# Mutating a minibinder against an S1 RNA-binding domain protein

The target was an S1 RNA-binding domain-containing protein from Bacillota, and this sequence may represent just one of its domains.

Target sequence: MASLLAEESMKEFNPHEVIEGTVVLVNRDEAYVDIGYKTEIPIAKKELAYPEPEAATDVVKVGDKINVYVVALGGENGLILSKTRADRLVAWEKVEKVKEEKQIIEVEILQVVKGGLLTTAFGLRGFIPASQIALHFVKDLNEFVGQKVEVEIMEADPKKQRLVLSRRRSNT

Starting binder, 69 residues: PYLFDIKDMNFKEIAKAIREFVKENPRPSKEKKKELRKVADKLYDAYKKGEESESLVIDMNFTIADANQ

The predicted pose of the binder on its target:
């Protein structure tokens, strides 16, 4: 009878789900995360942030509650987890809500590219087409680089990782 | 910041630059190189037809940015 009760305490984990874990140990190379599994699962620093951090201690600390994505079952530790994939999925959920609610958001302009401006928002790569920068022609787009601008989301496609933005509407 | 500055290039020049980058650079994955080649072909075809579309510009810019990781 005692053995049946012990078996009932085991959690089940499914691939491709996002779950919350607690960081219980972090060193230079890895963070160990408690998700209610039989052991704490290490996550390599390359799976903690993008681009890869110099050290895992630069990204997380003991006691942090983080989202982790179950990449696969198996491997040496029984599970393979990723924080970067979880964070990206959560970021896309935020983007979809912002678009649905037609919120105006602030984004940072990274560089001028052919046909528009490359941006970052919620840790995601975004693009403002030239036609969507202003109602009128802007002579020198370089003056936007490094600035934060108000935009509306035109298109959000998490499968293609595409975030298309418009400044034109937010400035009228 | 290493798939070079294309903002002043036409679609033919961009397509050529992408093909040269893919040929010479080992860094992008096989999958990312495949997507770069697809975009280069679309850009060259659009240049030959004298057609530019906003959707192609969007596709081009995301594909290039993704190759930079």
């Amino acid at each position: 009878m005692a053995s049946l009760l012990a078996e009932e305490s085991m959690k089940e984990f499914n691939p491709h789900e996002v779950i919350e874990g607690t960081v219980v140990l972090v060193n230079r190379d890895e963070a160990y995360v408690d998700i209610g599994y039989k052991t704490e699962i290490p996550i390599a620093k390359k799976e903690l942030a993008y681009p890869e951090p110099e050290a895992a201690t630069d990204v997380v600390k003991v006691g942090d509650k983080i989202n982790v994505y179950v990449v696969a079952l198996g491997g040496e530790n029984g599970l393979i987890l990723s924080k970067t994939r979880a964070d990206r999925l959560v970021a896309w959920e935020k983007v979809e809500k912002v678009k649905e609610e037609k919120q105006i958001i602030e984004v940072e302009i990274l560089q001028v590219v052919k046909g528009g401006l490359l941006t970052t928002a919620f840790g995601l790569r975004g693009f403002i087409p030239a036609s969507q920068i202003a109602l009128h022609f802007v002579k020198d787009l370089n003056e936007f680089v490094g600035q934060k601008v108000e935009v509306e989301i035109m298109e959000a496609d998490p499968k293609k990782q595409r975030l298309v933005l418009s400044r034109r509407r937010s400035n009228t | 910041p290493y798939l070079f500055d294309i903002k002043d290039m036409n679609f033919k020049e961009i397509a050529k630059a992408i093909r040269e980058f893919v040929k010479e650079n080992p860094r992008p994955s096989k999958e990312k190189k495949k997507e770069l080649r697809k975009v280069a072909d679309k850009l060259y075809d659009a240049y030959k037809k004298g057609e530019e579309s906003e959707s192609l510009v969007i596709d081009m810019n995301f594909t290039i940015a993704d190759a930079n990781q």

The site on the target combined hydrophobic strand residues, including V113, F127, P129 and V164, with the positively charged R125 and R162. Nearby, K114 and G115 lay in a loop and S131 in a helix. The starting binder met this surface mainly through helix 4. All structures and binding changes described here are computational predictions, not experimental observations.

## Trial 1: M9->T/I58->M

The M9->T/I58->M pair came out behind the starting design in the prediction. Binder loop position 9 kept its backbone hydrogen bond to target K114. In helix 4, M58 still met target F127 and V164 but lost P129, while binder V57 lost F127. Branched isoleucine may have fitted better than flexible methionine, although neither mutation was tested alone. Both were discarded.

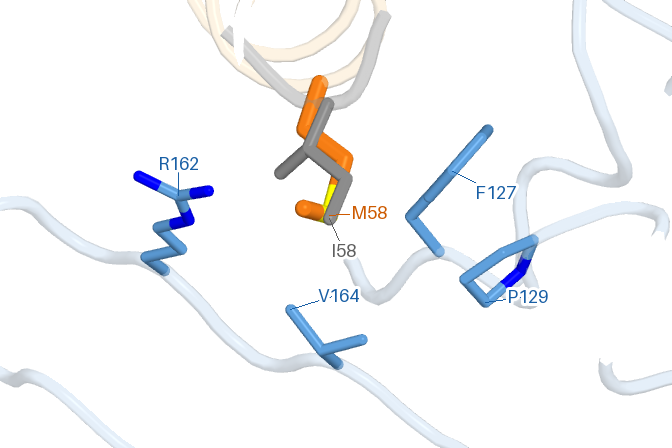
I58->M beside target F127, P129, R162 and V164, with the old side chain gray, the new one orange and target residues blue. Only one of the repeated predictions is pictured each time, with dashes for its possible hydrogen bonds; the text goes by what most predictions agree on, which may be fewer bonds.

## Trial 2: I14->T

Predicted affinity was lower with I14->T, so the starting design remained the current lead. In binder helix 2, I14 had rested against target K114. Smaller, polar threonine may be a poorer partner for lysine's hydrocarbon stem, but this variant could not be positioned reliably, leaving its contacts unknown.

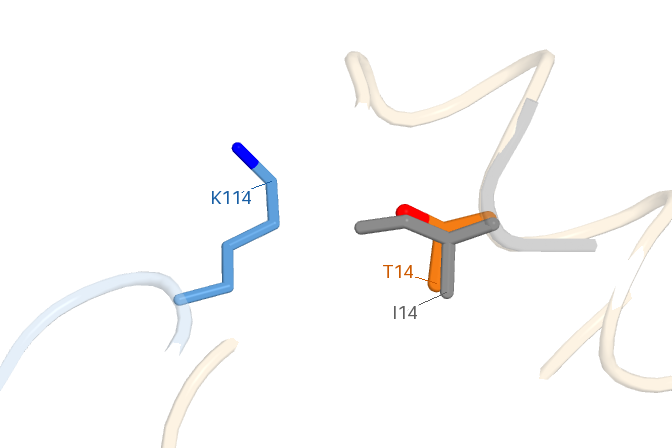
I14->T beside target K114.

## Trial 3: F62->L

F62->L left predicted binding about the same and was not kept. On helix 4, leucine retained the ring's contacts with target G126, F127 and R162 but gave up R125 and L163. Binder I6 lost target K114, and binder D66 lost its salt bridge to target R125. New packing between binder I58 and target R162 may have partly compensated.

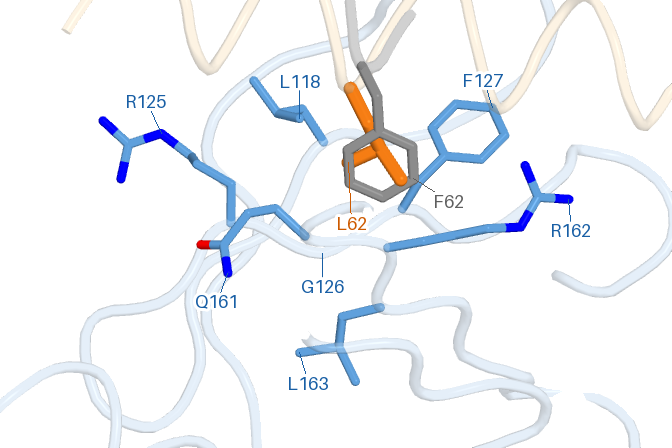
F62->L among target R125, G126, F127, R162 and L163.

## Trial 4: Q69->S

The predicted effect of Q69->S was neutral, and glutamine stayed. Either side chain lay against target Y50 from the binder's terminal loop, suggesting that this contact did not require glutamine's length.

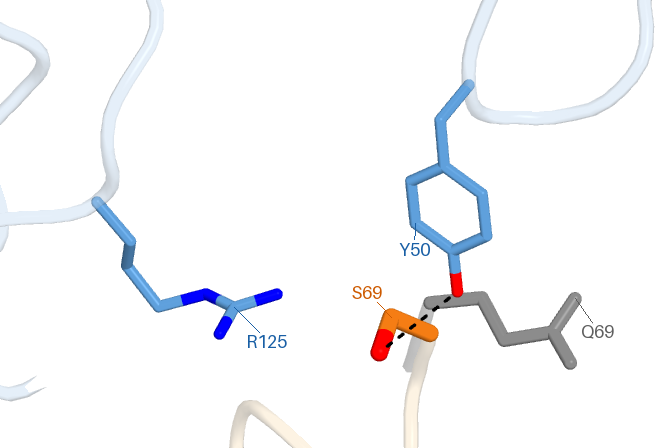
Q69->S near target Y50 and R125.

## Trial 5: V57->I

V57->I was predicted to boost binding, and this variant became the current lead. The helix 4 residue touched target G115 and F127 both before and after. Isoleucine keeps valine's branching and adds a carbon, so it may have better filled the space beside glycine, which has no side chain to occupy it.

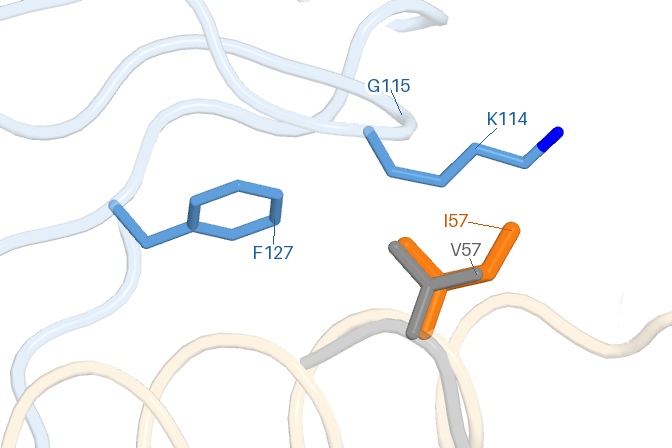
V57->I beside target K114, G115 and F127.

## Trial 6: S55->E

Predicted affinity hardly moved with S55->E, which was set aside. Serine, on helix 4, had made no lasting target contact. Glutamate formed a salt bridge with target R162 but approached the negatively charged target E155. Meanwhile, binder D59 lost its own bridge to R162, and binder I57 lost target F127. The gain and these costs plausibly cancelled out.

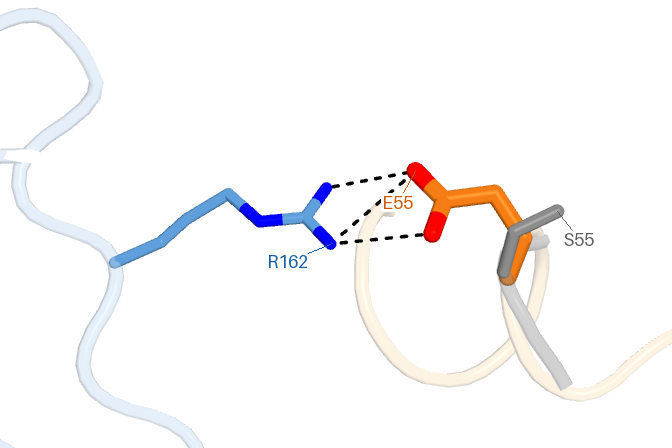
S55->E near target R162.

## Trial 7: Q69->H

Q69->H was expected to hurt binding and was dropped. In the current lead, the terminal glutamine leaned on target R125. Histidine instead settled against target Y50, hydrogen-bonding to it through both backbone and side chain. These seemingly favorable contacts did not explain the result.

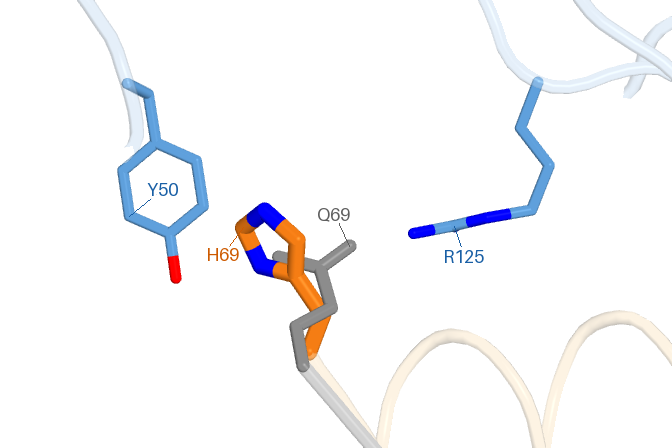
Q69->H near target Y50 and R125.

## Trial 8: N61->I

N61->I came out ahead in the prediction and joined I57 in the current lead. On helix 4, asparagine had touched target V113 and F127 and hydrogen-bonded to the backbone of target K114. Isoleucine kept the packing without the bond. Binder L3 also gained target V113 and L118, while binder F62 lost target R125.

Burying a polar amide means stripping away its water, a cost that a hydrogen bond does not always repay. A nonpolar side chain probably suited these hydrophobic neighbors better.

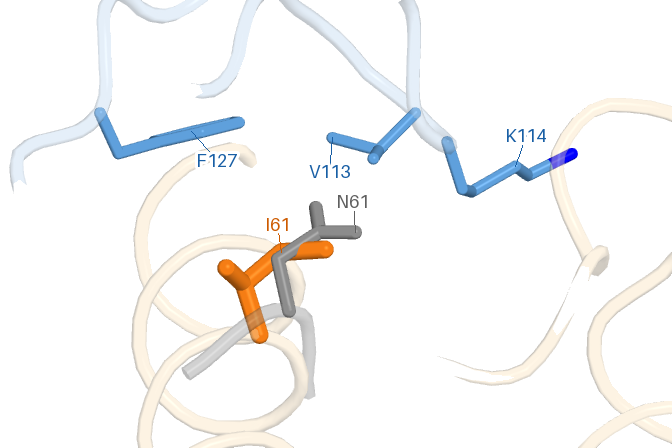
N61->I beside target V113, K114 and F127.

## Trial 9: A65->M/Q69->R

Together, A65->M/Q69->R gave higher predicted affinity, and both entered the current lead. In helix 4, methionine preserved alanine's contact with target R125 and also reached target L118. At the binder's end, glutamine had only grazed target Y50 and R125, whereas arginine sat near target R88, a potentially repulsive pairing. Binder E54 also gained a hydrogen bond to the backbone of target S131. Added hydrophobic packing was a plausible explanation, but the mutations' contributions could not be separated.

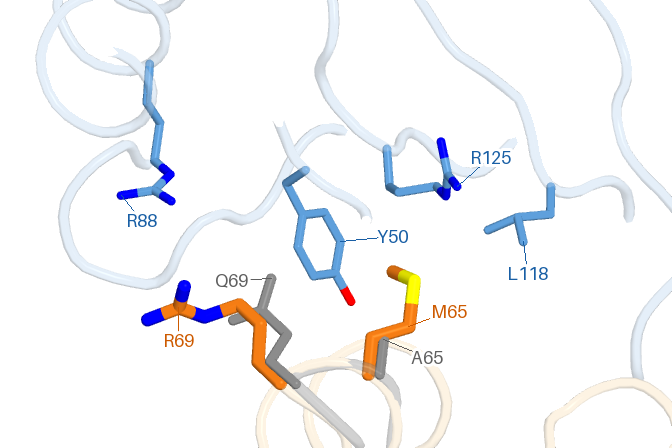
A65->M/Q69->R with target Y50, R88, L118 and R125.

## Trial 10: E54->K

The charge reversal E54->K had a negative predicted effect and was rejected. From helix 4, lysine still touched target P129 but lacked glutamate's hydrogen bonds to target S131. Binder I57 lost target G115, and binder I58 traded target P129 for R162. Lysine's side chain cannot accept hydrogen bonds, so the mutation may have removed an anchor for this part of the helix.

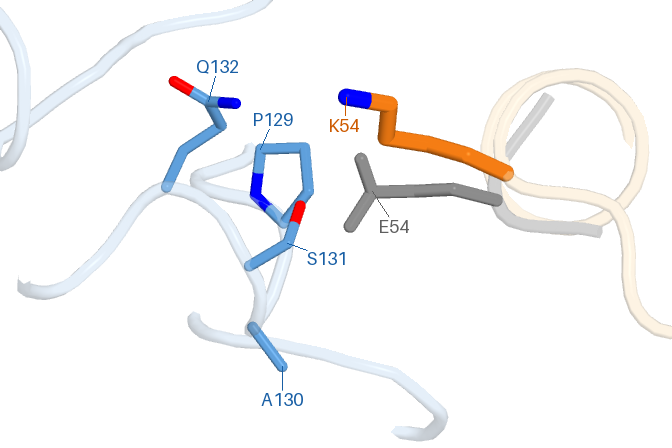
E54->K beside target P129, A130, S131 and Q132.

## Trial 11: E51->G/I61->Q

E51->G/I61->Q was predicted to diminish binding, and neither mutation was retained. Binder loop position 51 had no persistent target partner in either form. Q61 kept target V113 and F127 and restored the hydrogen bond to the K114 backbone, while binder L3 lost V113. The result was consistent with a cost for burying an amide again, though glycine could also have loosened the loop.

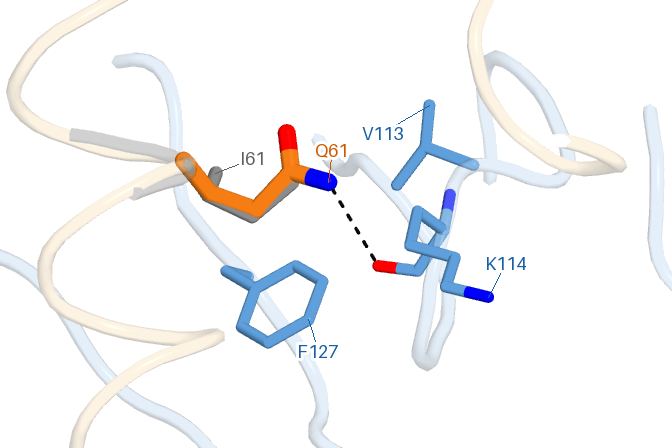
I61->Q beside target V113, K114 and F127.

## Trial 12: K7->P

With K7->P, the design fell behind the current lead in the prediction, so lysine stayed. In helix 1, it had lain across target V112 and V113. Proline reached only V113, which binder L3 no longer touched. Proline is short and lacks a backbone amide hydrogen, so it may have both reduced packing and distorted the helix.

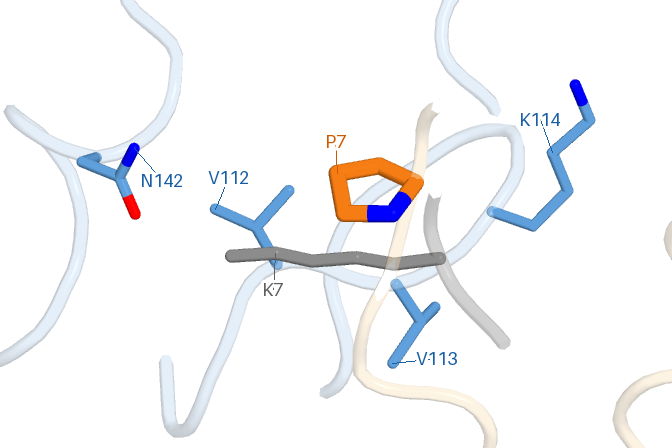
K7->P near target V112, V113, K114 and N142.

## Trial 13: E54->I/I61->W

Predicted affinity was far lower for E54->I/I61->W, and both helix 4 mutations were discarded. I54 kept target P129 but could not hydrogen-bond to S131 as glutamate had. W61 retained target V113 and F127, adding packing and a hydrogen bond with target K114, the latter to its backbone.

Contacts appeared elsewhere, such as binder F4 with target L118, but binder L3, I57 and I58 lost target V113, G115 and P129, respectively. Losing a polar anchor while accommodating a bulky ring may have disturbed the fit, with each mutation's share unresolved.

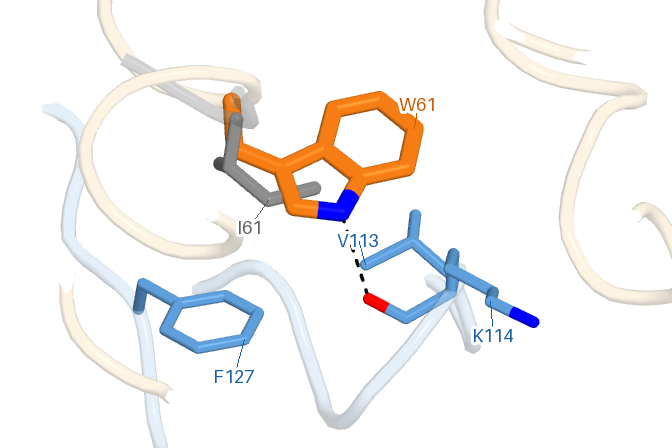
I61->W beside target V113, K114 and F127.

## Trial 14: F62->L

Repeated on the current lead, F62->L was expected to hurt binding and was not adopted. Phenylalanine now contacted target F127, R162, L163 and V164, whereas leucine held only R162. Binder I57 and I58 also lost target G115 and V164, respectively. In trial 3, where the predicted effect was neutral, leucine had kept F127. The ring's value therefore seemed to depend on the surrounding interface.

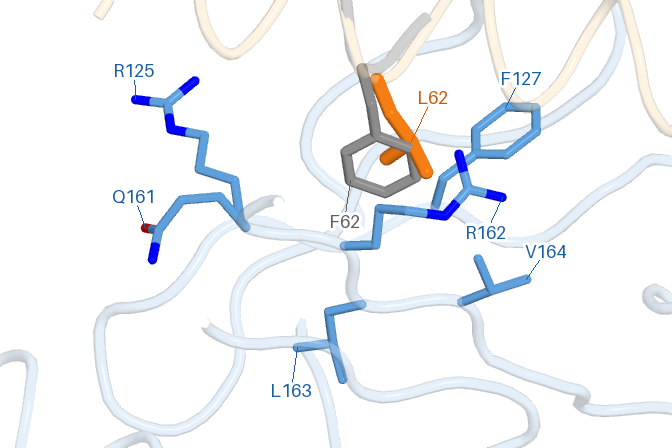
F62->L among target F127, R162, L163 and V164.

## Trial 15: F4->N

F4->N came out about level in the prediction and was not carried forward. Both side chains merely brushed target Q111 from helix 1, suggesting a peripheral position. A new contact between binder R69 and target Q161 brought no evident net benefit.

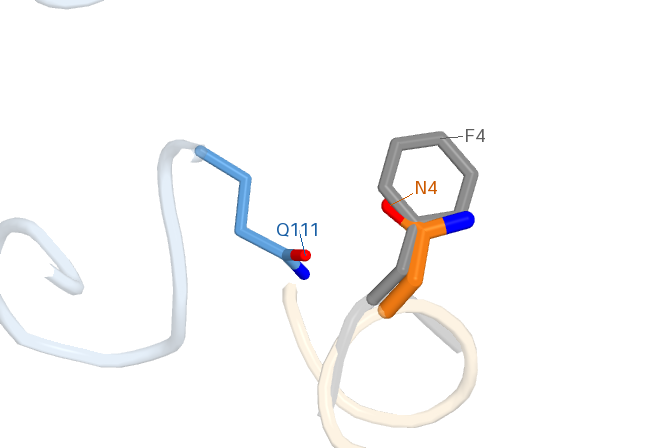
F4->N near target Q111.

## Trial 16: F11->M

After F11->M, predicted binding was essentially unchanged, and the current lead stood. In helix 2, phenylalanine had rested on target K114, while methionine found no stable target partner. Binder I57 switched from target G115 to K114, perhaps offsetting the loss.

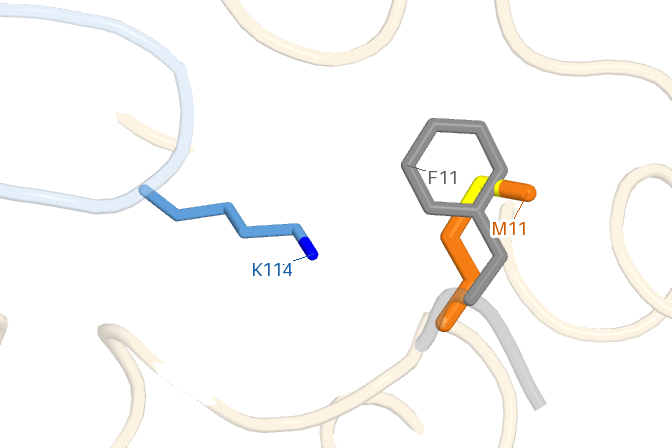
F11->M near target K114.

## The final design

The best design, reached in trial 9, carried V57->I/N61->I/A65->M/Q69->R. It came out far ahead of the start in the prediction, and its interface was modelled with confidence.

Final sequence: PYLFDIKDMNFKEIAKAIREFVKENPRPSKEKKKELRKVADKLYDAYKKGEESESLIIDMIFTIMDANR

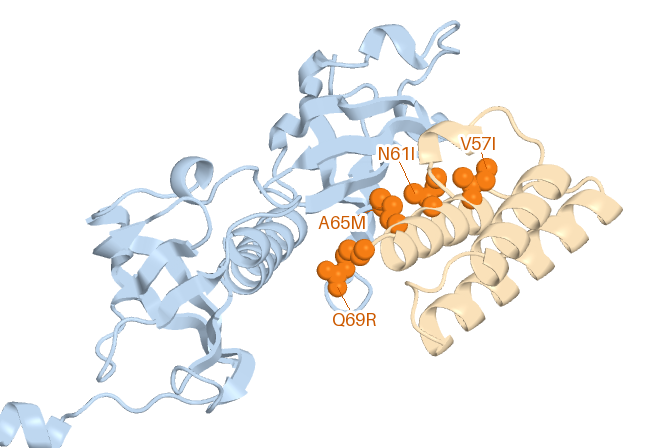
The whole final complex, with the target pale blue, the binder pale orange and side chains that differ from the start as orange spheres.

## What this target wants from a binder

The predictions favored a hydrophobic face on binder helix 4: isoleucine at 57 against target G115 and F127, and at 61 against target V113 and F127. Binder I58 and the aromatic F62 extended this face toward target V164. Methionine at 65 reached target L118, although it was favored only as part of a pair with binder R69.

Around that core, the preferred design kept a hydrogen-bond acceptor, binder E54, at target S131 and an acid, binder D59, at target R162. Binder K7 and I14 supported the target's V112 to K114 stretch.

The predictions argued against lysine at binder position 54, proline at 7, threonine at 14, histidine at 69 and, in the final interface, leucine at 62. Methionine at 58, isoleucine at 54 and glutamine or tryptophan at 61 were disfavored only within paired mutations. Overall, they favored well-fitted nonpolar side chains around target F127, with the hydrogen bonds to target S131 preserved, over simply adding polar contacts.